Antibody Fv design against a Paenibacillus RidA protein

The target was a RidA family protein from Paenibacillus. Its site comprised helical stretches and neighbouring loops, with acidic side chains set among hydrophobic ones.

Target sequence: MLRKFNPSGMVSSDIYHHGVEVTASQRMLFISGQVGIGPDGIPGKDIWQQTELAINNLYKVLASADMDANDIVKSTIYLTDEKLLGGFMEAGAGLLPTSPPATTLVIVKALASPDLLVEIEAVAAK

Starting Fv: VH: QVQLVQSGAEVKKPGSSVKVSCKASGYTITSKTTHWVRQAPGQGLEWMGVIFTELNVMDYNQRFKGRVTITADESTSTAYMELSSLRSEDTAVYYCARRRKNSIILDYWGQGTLVTVSS VL: DIVMTQTPLSLSVTPGQPASISCRSSRSLLNVFDEQRLHWYLQKPGQSPQLLIYKGSNRDIGVPDRFSGSGSGTDFTLKISRVEAEDVGVYYCSQYIEWPRTFGQGTKLEIK

Modelled complex:
Amino acid sequence: MLRKFNPSGMVSSDIYHHGVEVTASQRMLFISGQVGIGPDGIPGKDIWQQTELAINNLYKVLASADMDANDIVKSTIYLTDEKLLGGFMEAGAGLLPTSPPATTLVIVKALASPDLLVEIEAVAAK
Amino acid sequence: QVQLVQSGAEVKKPGSSVKVSCKASGYTITSKTTHWVRQAPGQGLEWMGVIFTELNVMDYNQRFKGRVTITADESTSTAYMELSSLRSEDTAVYYCARRRKNSIILDYWGQGTLVTVSS
Amino acid sequence: DIVMTQTPLSLSVTPGQPASISCRSSRSLLNVFDEQRLHWYLQKPGQSPQLLIYKGSNRDIGVPDRFSGSGSGTDFTLKISRVEAEDVGVYYCSQYIEWPRTFGQGTKLEIK
């Protein structure tokens, strides 16, 4: 069971919860960072395409474990440049979970390949 | 009741700046996303930019980048759009709009603010 | 930028008759999730825009069923099966698949 909460007196958000508590869970899924690469192995041309691809890849991993986006407990999002943040937020709107997980977003110097702009790792439980 | 109330009409001279306010009421802001769209007389709609207030992240239509600044004050639940170096072609109705939760659909709009730029 | 082209730019319709508005985009609006990233808005006289149709064919809550959206890829259509006096205004299509968000030039609907 997942309990998503914001402590009293803290600002609530549509894009994260301050905490997600897992109790009486039977399964945990640790999801490797998903990047903006399609089935052809080619990175999306920009932050918009890469964001959609990374989210789609994340949802495919969840589906393979008979889970969905609402089972995500924690998500960590890596971007390679602060200038990408607006595009990431716009591309992800309407694709991210209706009940958001605990979420961290950071700007990093680089990902594993210089063509990669975004990476999303997650932990899910059911 | 959700409501977006904008500041009143303004008349400006070329080269000056205008700052339009947009006060959100009737809800606790849980998504801190406010968009700005303008409509020149007899013309269609033109998207200007967005602020994600929670993260203090702004993004702008490149056509306006350098002249537009979007800000917000969480304590007053008010977003602002400032357009500098005004030209006659900036005469338009300026709208603020709220993004619907979990989408990029703009579901609530302010009443609009007419900015007239004339010499 | 993605160019959105509406036709016609103006319609004059007898009440009770159908109306049809076309919207064409310079690029496909289909995303990797098989969603058509196209909205339709109505701006009634003296009002701000309001959403009618999202994702090509989905009516927003409270929108009468005489409004319908169809199409895919680059070609989209908004139909009104029976035009009523309250349908007067300017109709806009809008894309949200690519930055920046862009709108069609609008179609003004008037009653004869």

HC and LC denote the binder's heavy and light chains, each numbered sequentially. The starting Fv lay against the helices around target E52 and E90 and the loops around target D14 and G94. All structures and binding effects here were computed, not measured. Each variant was built on and compared with the best design so far, called the template.

1. HC N102Q lengthened a CDR-H3 asparagine that touched target T98 and shared a backbone hydrogen bond with target G94. The substitution was predicted to be neutral, and the starting design remained the template. Glutamine kept the T98 contact but lost the hydrogen bond, which apparently contributed little.

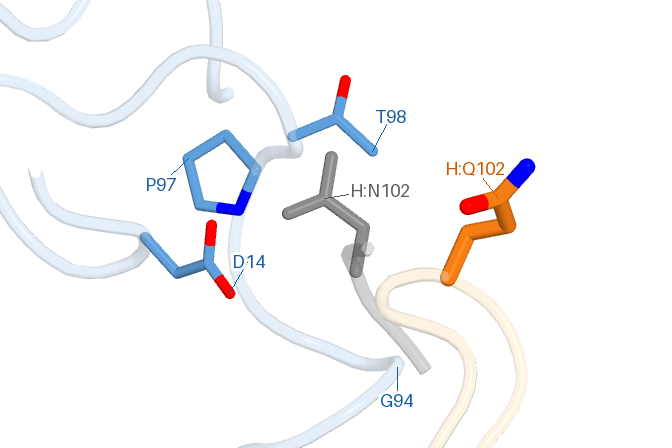
HC N102Q near target G94, P97 and T98, with the old side chain gray, the new one orange and target residues blue. In every panel, a dashed line is a polar contact in that particular model; only those that persist from model to model count as bonds in the text.

2. LC I97R replaced a CDR-L3 isoleucine that only grazed target W48. Predicted binding was improved, and this variant became the template. Arginine formed a salt bridge with target E52, while LC R37 lost its own bridge to E52 and HC N102 lost its bond to target G94. Since one bridge displaced another, the contacts did not fully explain the gain, and removing isoleucine may have mattered as much as adding charge.

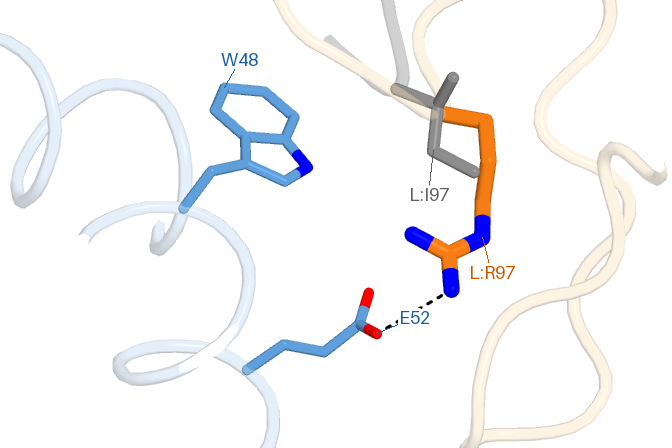
LC I97R beside target W48 and E52.

3. HC R99D/LC Y96A changed a CDR-H3 arginine that paired with target E90 and touched target A93, along with a CDR-L3 tyrosine that brushed target W48. The variant was predicted to bind far more weakly and was discarded. Neither new residue held a lasting contact, HC D59 left target G86, and LC E98 came close to the similarly charged target D46. Reversing a charge beside E90 was a plausible cause, although the two substitutions were not separated.

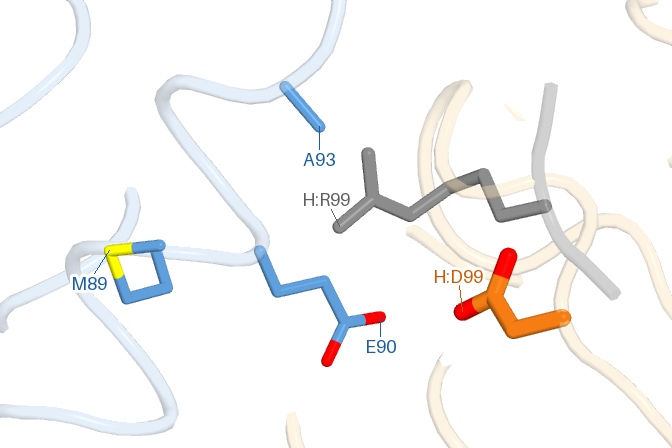
HC R99D with target M89, E90 and A93.

4. LC N31H/F33Y altered CDR-L1, where N31 lightly touched target E52 and L95, and F33 rested against target E52, I55, N56, Y59 and L95. Predicted binding was greatly reduced, so the template stood. Histidine hydrogen-bonded to E52, but tyrosine only skimmed target N56 and K60, and LC V32 lost its packing against E52. Either an added hydroxyl in a partly hydrophobic patch or the bulkier histidine could have displaced the loop.

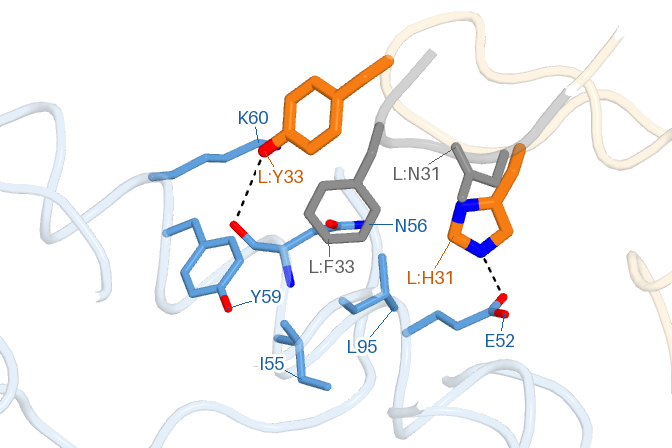
LC N31H/F33Y with target E52, I55, N56, Y59, K60 and L95.

5. HC F52A removed a CDR-H2 ring that lay across target G86, M89 and E90. This was predicted to weaken binding and was not kept. Alanine reached only M89, and HC K101 lost a salt bridge to target D14, although HC R99 gained packing against E90. Glycine leaves a helix surface open to a flat ring, and a methyl group was probably too small to cover it.

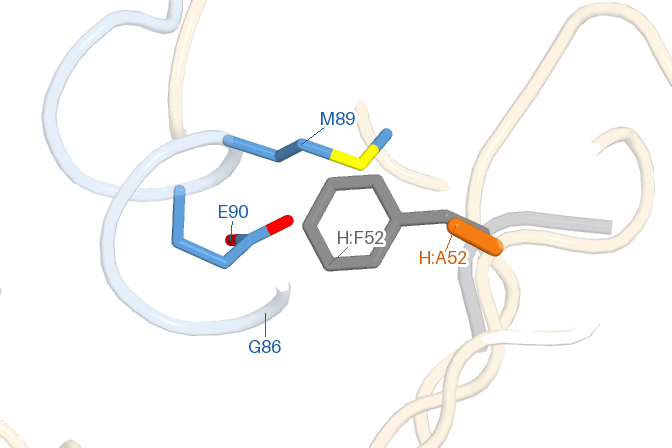
HC F52A facing target G86, M89 and E90.

6. HC D59Y/LC R97G replaced a CDR-H2 aspartate that touched target G86 and hydrogen-bonded to the backbone of target G87, plus the arginine paired with target E52. Predicted binding was essentially unchanged, as was the template. Tyrosine found no stable partner, glycine only grazed target W48, and HC F52 lost target E90. Meanwhile HC K32 and E54 gained hydrogen bonds to the target loop at S12 and D14. Either these offset the losses, or the lost contacts were worth little.

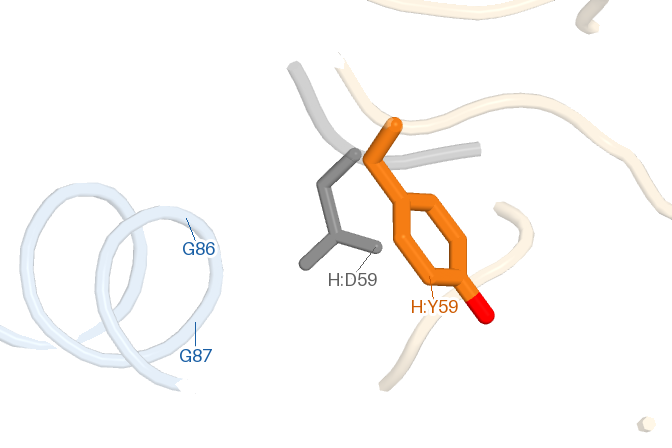
HC D59Y near target G86 and G87.

7. LC Y96S/E98K changed two CDR-L3 residues that each made only slight contact with target W48. The pair was predicted to be beneficial and entered the template. Serine had no steady partner, whereas lysine formed a salt bridge with target D46 and lay against W48. Elsewhere, LC V32 reached target L53, LC W99 reached target G86 and HC N102 regained its bond to target G94, while HC F52 and D59 lost some packing. Swapping an acid for a base near D46 was the likeliest explanation, though neither substitution was tested alone.

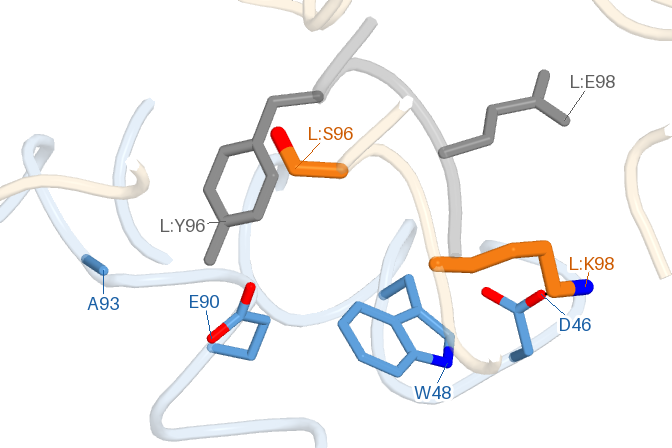
LC Y96S/E98K with target D46, W48, E90 and A93.

8. LC W99F shrank a CDR-L3 aromatic that contacted target W48, G86 and E90. The variant was predicted to bind more tightly and became the template. Phenylalanine kept the same partners, and HC F52 regained target E90, although HC E54 moved near the like charge of target D14. The smaller ring may have fitted better and let both chains settle against the helix.

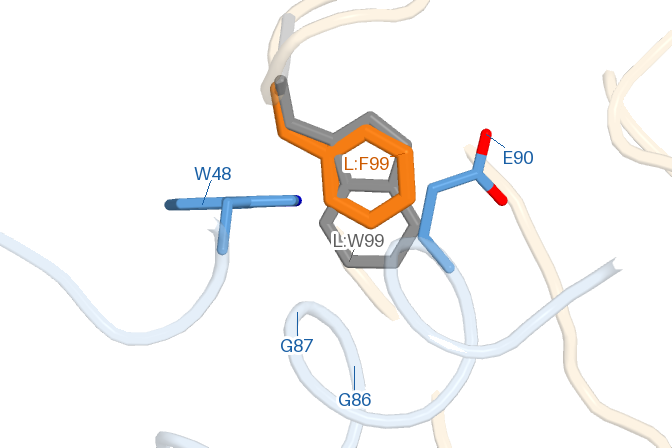
LC W99F among target W48, G86, G87 and E90.

9. LC F33S removed the ring that covered target E52, I55, N56 and L95. This variant was expected to be a weaker binder and was set aside. Serine hydrogen-bonded to N56, but the broad packing disappeared, and LC V32 lost its contact with N56. A hydrogen bond apparently could not replace buried nonpolar surface, in keeping with the displaced ring in variant 4.

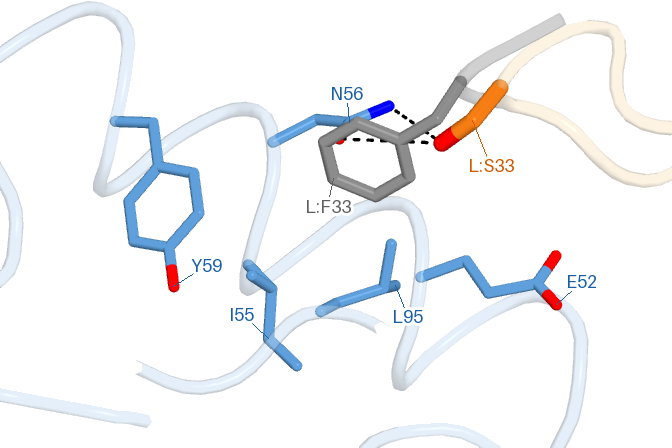
LC F33S with target E52, I55, N56, Y59 and L95.

10. LC E35Q removed the charge from a CDR-L1 glutamate in marginal contact with target L95. The predicted effect was neutral, and the template was retained. Glutamine made the same faint contact, suggesting that charge mattered little at this edge of the interface.

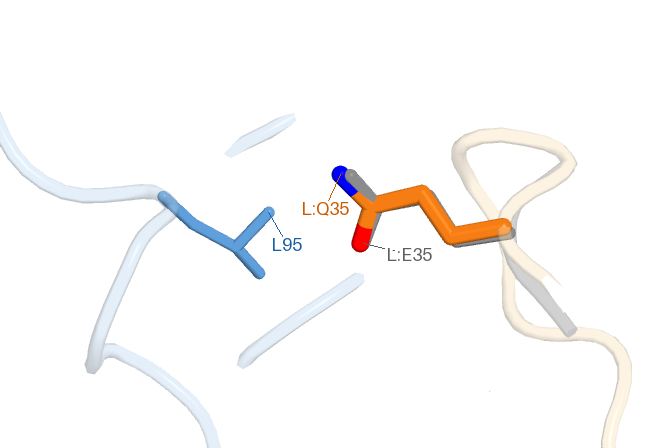
LC E35Q near target L95.

11. HC T30V replaced a CDR-H1 threonine with no persistent target contact. Predicted binding was unchanged, and valine was not adopted. It also stayed clear of the target, so exchanging a hydroxyl for a methyl presumably had nothing to act on.

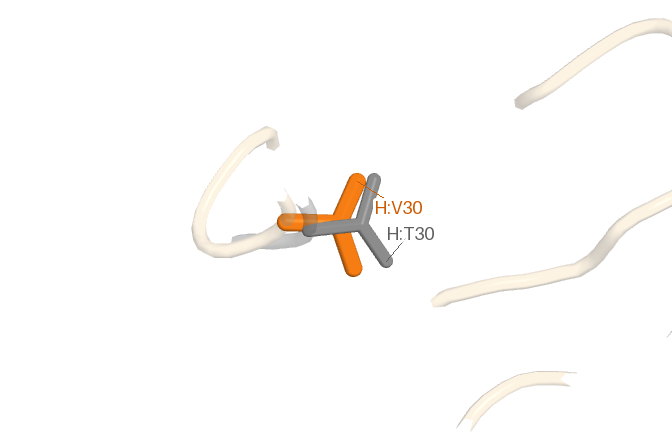
HC T30V, with no target residue close enough to be drawn.

12. HC N102G removed the side chain of the residue that touched target T98 and bonded through its backbone to target G94. This was predicted to be neutral and was not carried forward. Glycine only brushed target A93, G94 and T98. As in variant 1, the contacts at this position seemed dispensable.

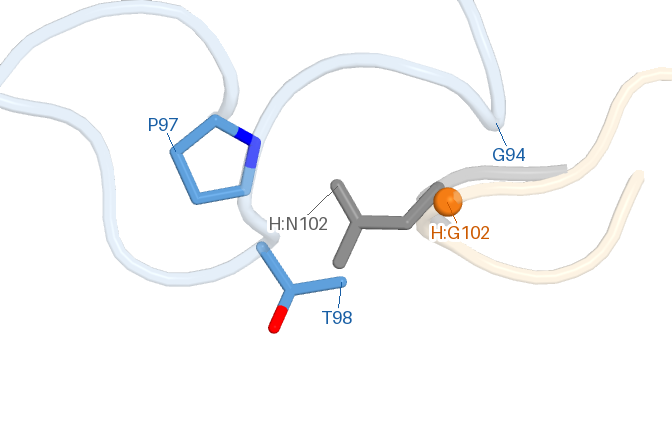
HC N102G beside target G94, P97 and T98.

13. LC R97W put a large aromatic in place of the arginine paired with target E52. Binding was predicted to stay about the same, leaving the template as it was. Tryptophan merely grazed target W48 and Q49. LC R37 resumed its bridge to E52, while LC V32 lost a backbone hydrogen bond to E52 and LC K98 lost its bridge to target D46. Arginine at LC 97 thus appeared replaceable, perhaps because LC R37 could stand in.

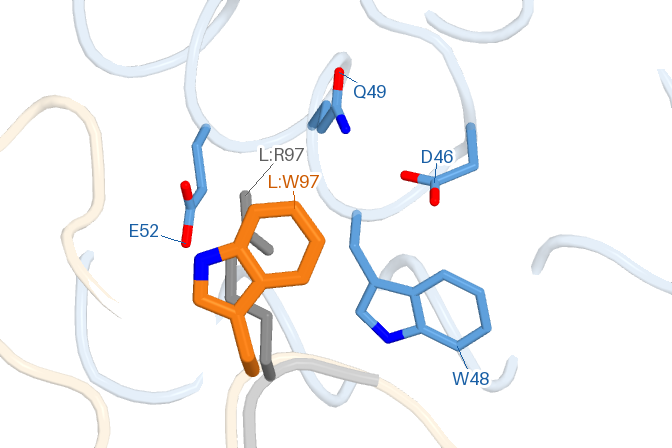
LC R97W with target D46, W48, Q49 and E52.

14. LC V32R replaced a CDR-L1 valine that nestled against target E52, L53 and N56 and hydrogen-bonded to E52 through its backbone. The substitution was predicted to be deleterious and was dropped. Arginine kept the backbone bond and the L53 contact, but lost the other packing and formed no salt bridge. Despite the nearby acid, this spot probably suited a compact nonpolar group better than a long charged one.

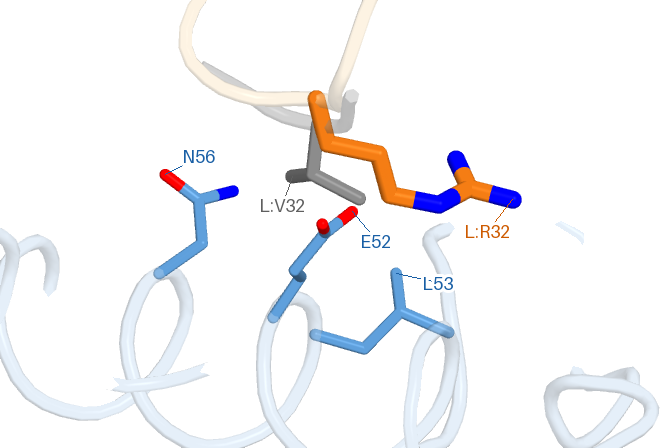
LC V32R facing target E52, L53 and N56.

15. HC E54D/LC R97L shortened a CDR-H2 glutamate and replaced the arginine paired with target E52. The glutamate had touched target S13 and hydrogen-bonded to it and to the backbone of target D14, close to that residue's negative charge. The pair was predicted to strengthen binding and became the template. Aspartate preserved those interactions, and leucine lightly touched target W48 and E52. HC K32 gained hydrogen bonds to target S12 and D14 and packing against D14, while HC K101 lost its contacts with D14. The shorter acid may have let this target loop sit closer to CDR-H1, but the gain could not be assigned to either substitution.

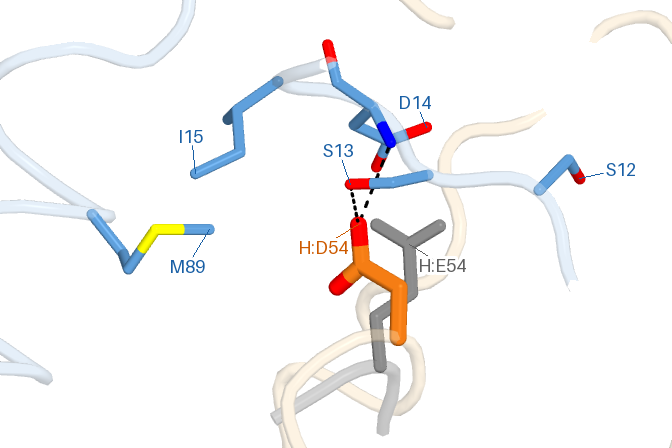
HC E54D with target S12, S13, D14, I15 and M89.

16. HC S31A/N102G trimmed a CDR-H1 serine that grazed target D14 and the asparagine that touched target T98. Predicted binding was about the same, and the template was kept. Alanine still grazed D14, glycine skimmed target A93, G94 and T98, and HC D59 and LC F99 lost contact with target G86. Both replaced side chains appeared peripheral.

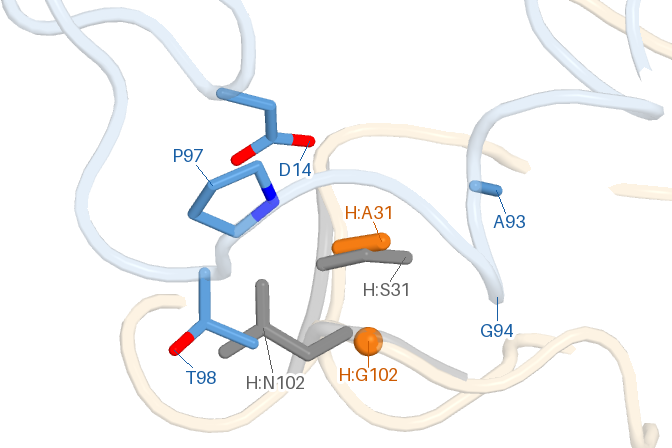
HC S31A/N102G with target D14, A93, G94, P97 and T98.

The best design overall was variant 15, which carried HC E54D and LC Y96S/I97L/E98K/W99F. It was predicted to bind far more tightly than the starting Fv, and its interface was modelled with confidence.

Final Fv: VH: QVQLVQSGAEVKKPGSSVKVSCKASGYTITSKTTHWVRQAPGQGLEWMGVIFTDLNVMDYNQRFKGRVTITADESTSTAYMELSSLRSEDTAVYYCARRRKNSIILDYWGQGTLVTVSS VL: DIVMTQTPLSLSVTPGQPASISCRSSRSLLNVFDEQRLHWYLQKPGQSPQLLIYKGSNRDIGVPDRFSGSGSGTDFTLKISRVEAEDVGVYYCSQSLKFPRTFGQGTKLEIK

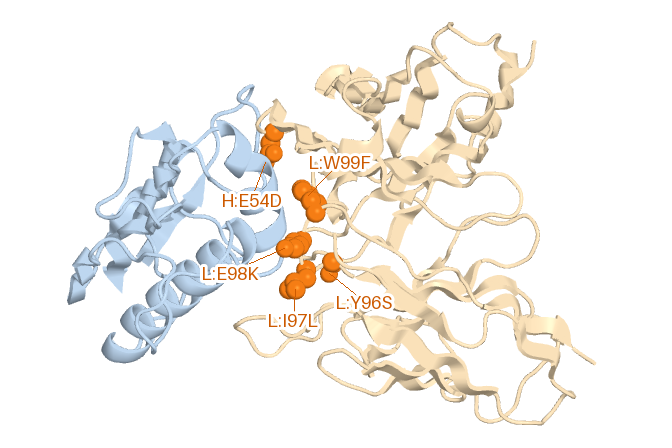
The final complex, with the target pale blue, the binder pale orange and side chains that differ from the start shown as orange spheres.

For this target, the predictions favored an interface carried by well-fitted nonpolar side chains. These were phenylalanine at LC 33 over target I55, N56, Y59 and L95, compact valine at LC 32 beside target L53, and phenylalanine at HC 52 across target G86, M89 and E90. At LC 99, against target W48, they preferred phenylalanine to tryptophan. HC L55 and V57 added hydrophobic contacts but were never varied.

Around this core, the predictions favored lysine at LC 98 near target D46 and a short acid at HC 54 bonding to the target loop at S13 and D14, though both arrived with a second substitution. Target E90 had a basic partner, LC R101, in the final design. LC 97 did not need a charge, and HC 30, 31 and 102 and LC 35 tolerated the changes tried. The predictions argued against small residues at HC 52 or LC 33 and against arginine at LC 32. They argued most strongly against the pairs LC N31H/F33Y and HC R99D/LC Y96A, which respectively disturbed the packing of CDR-L1 and replaced a basic partner of target E90 with an acid.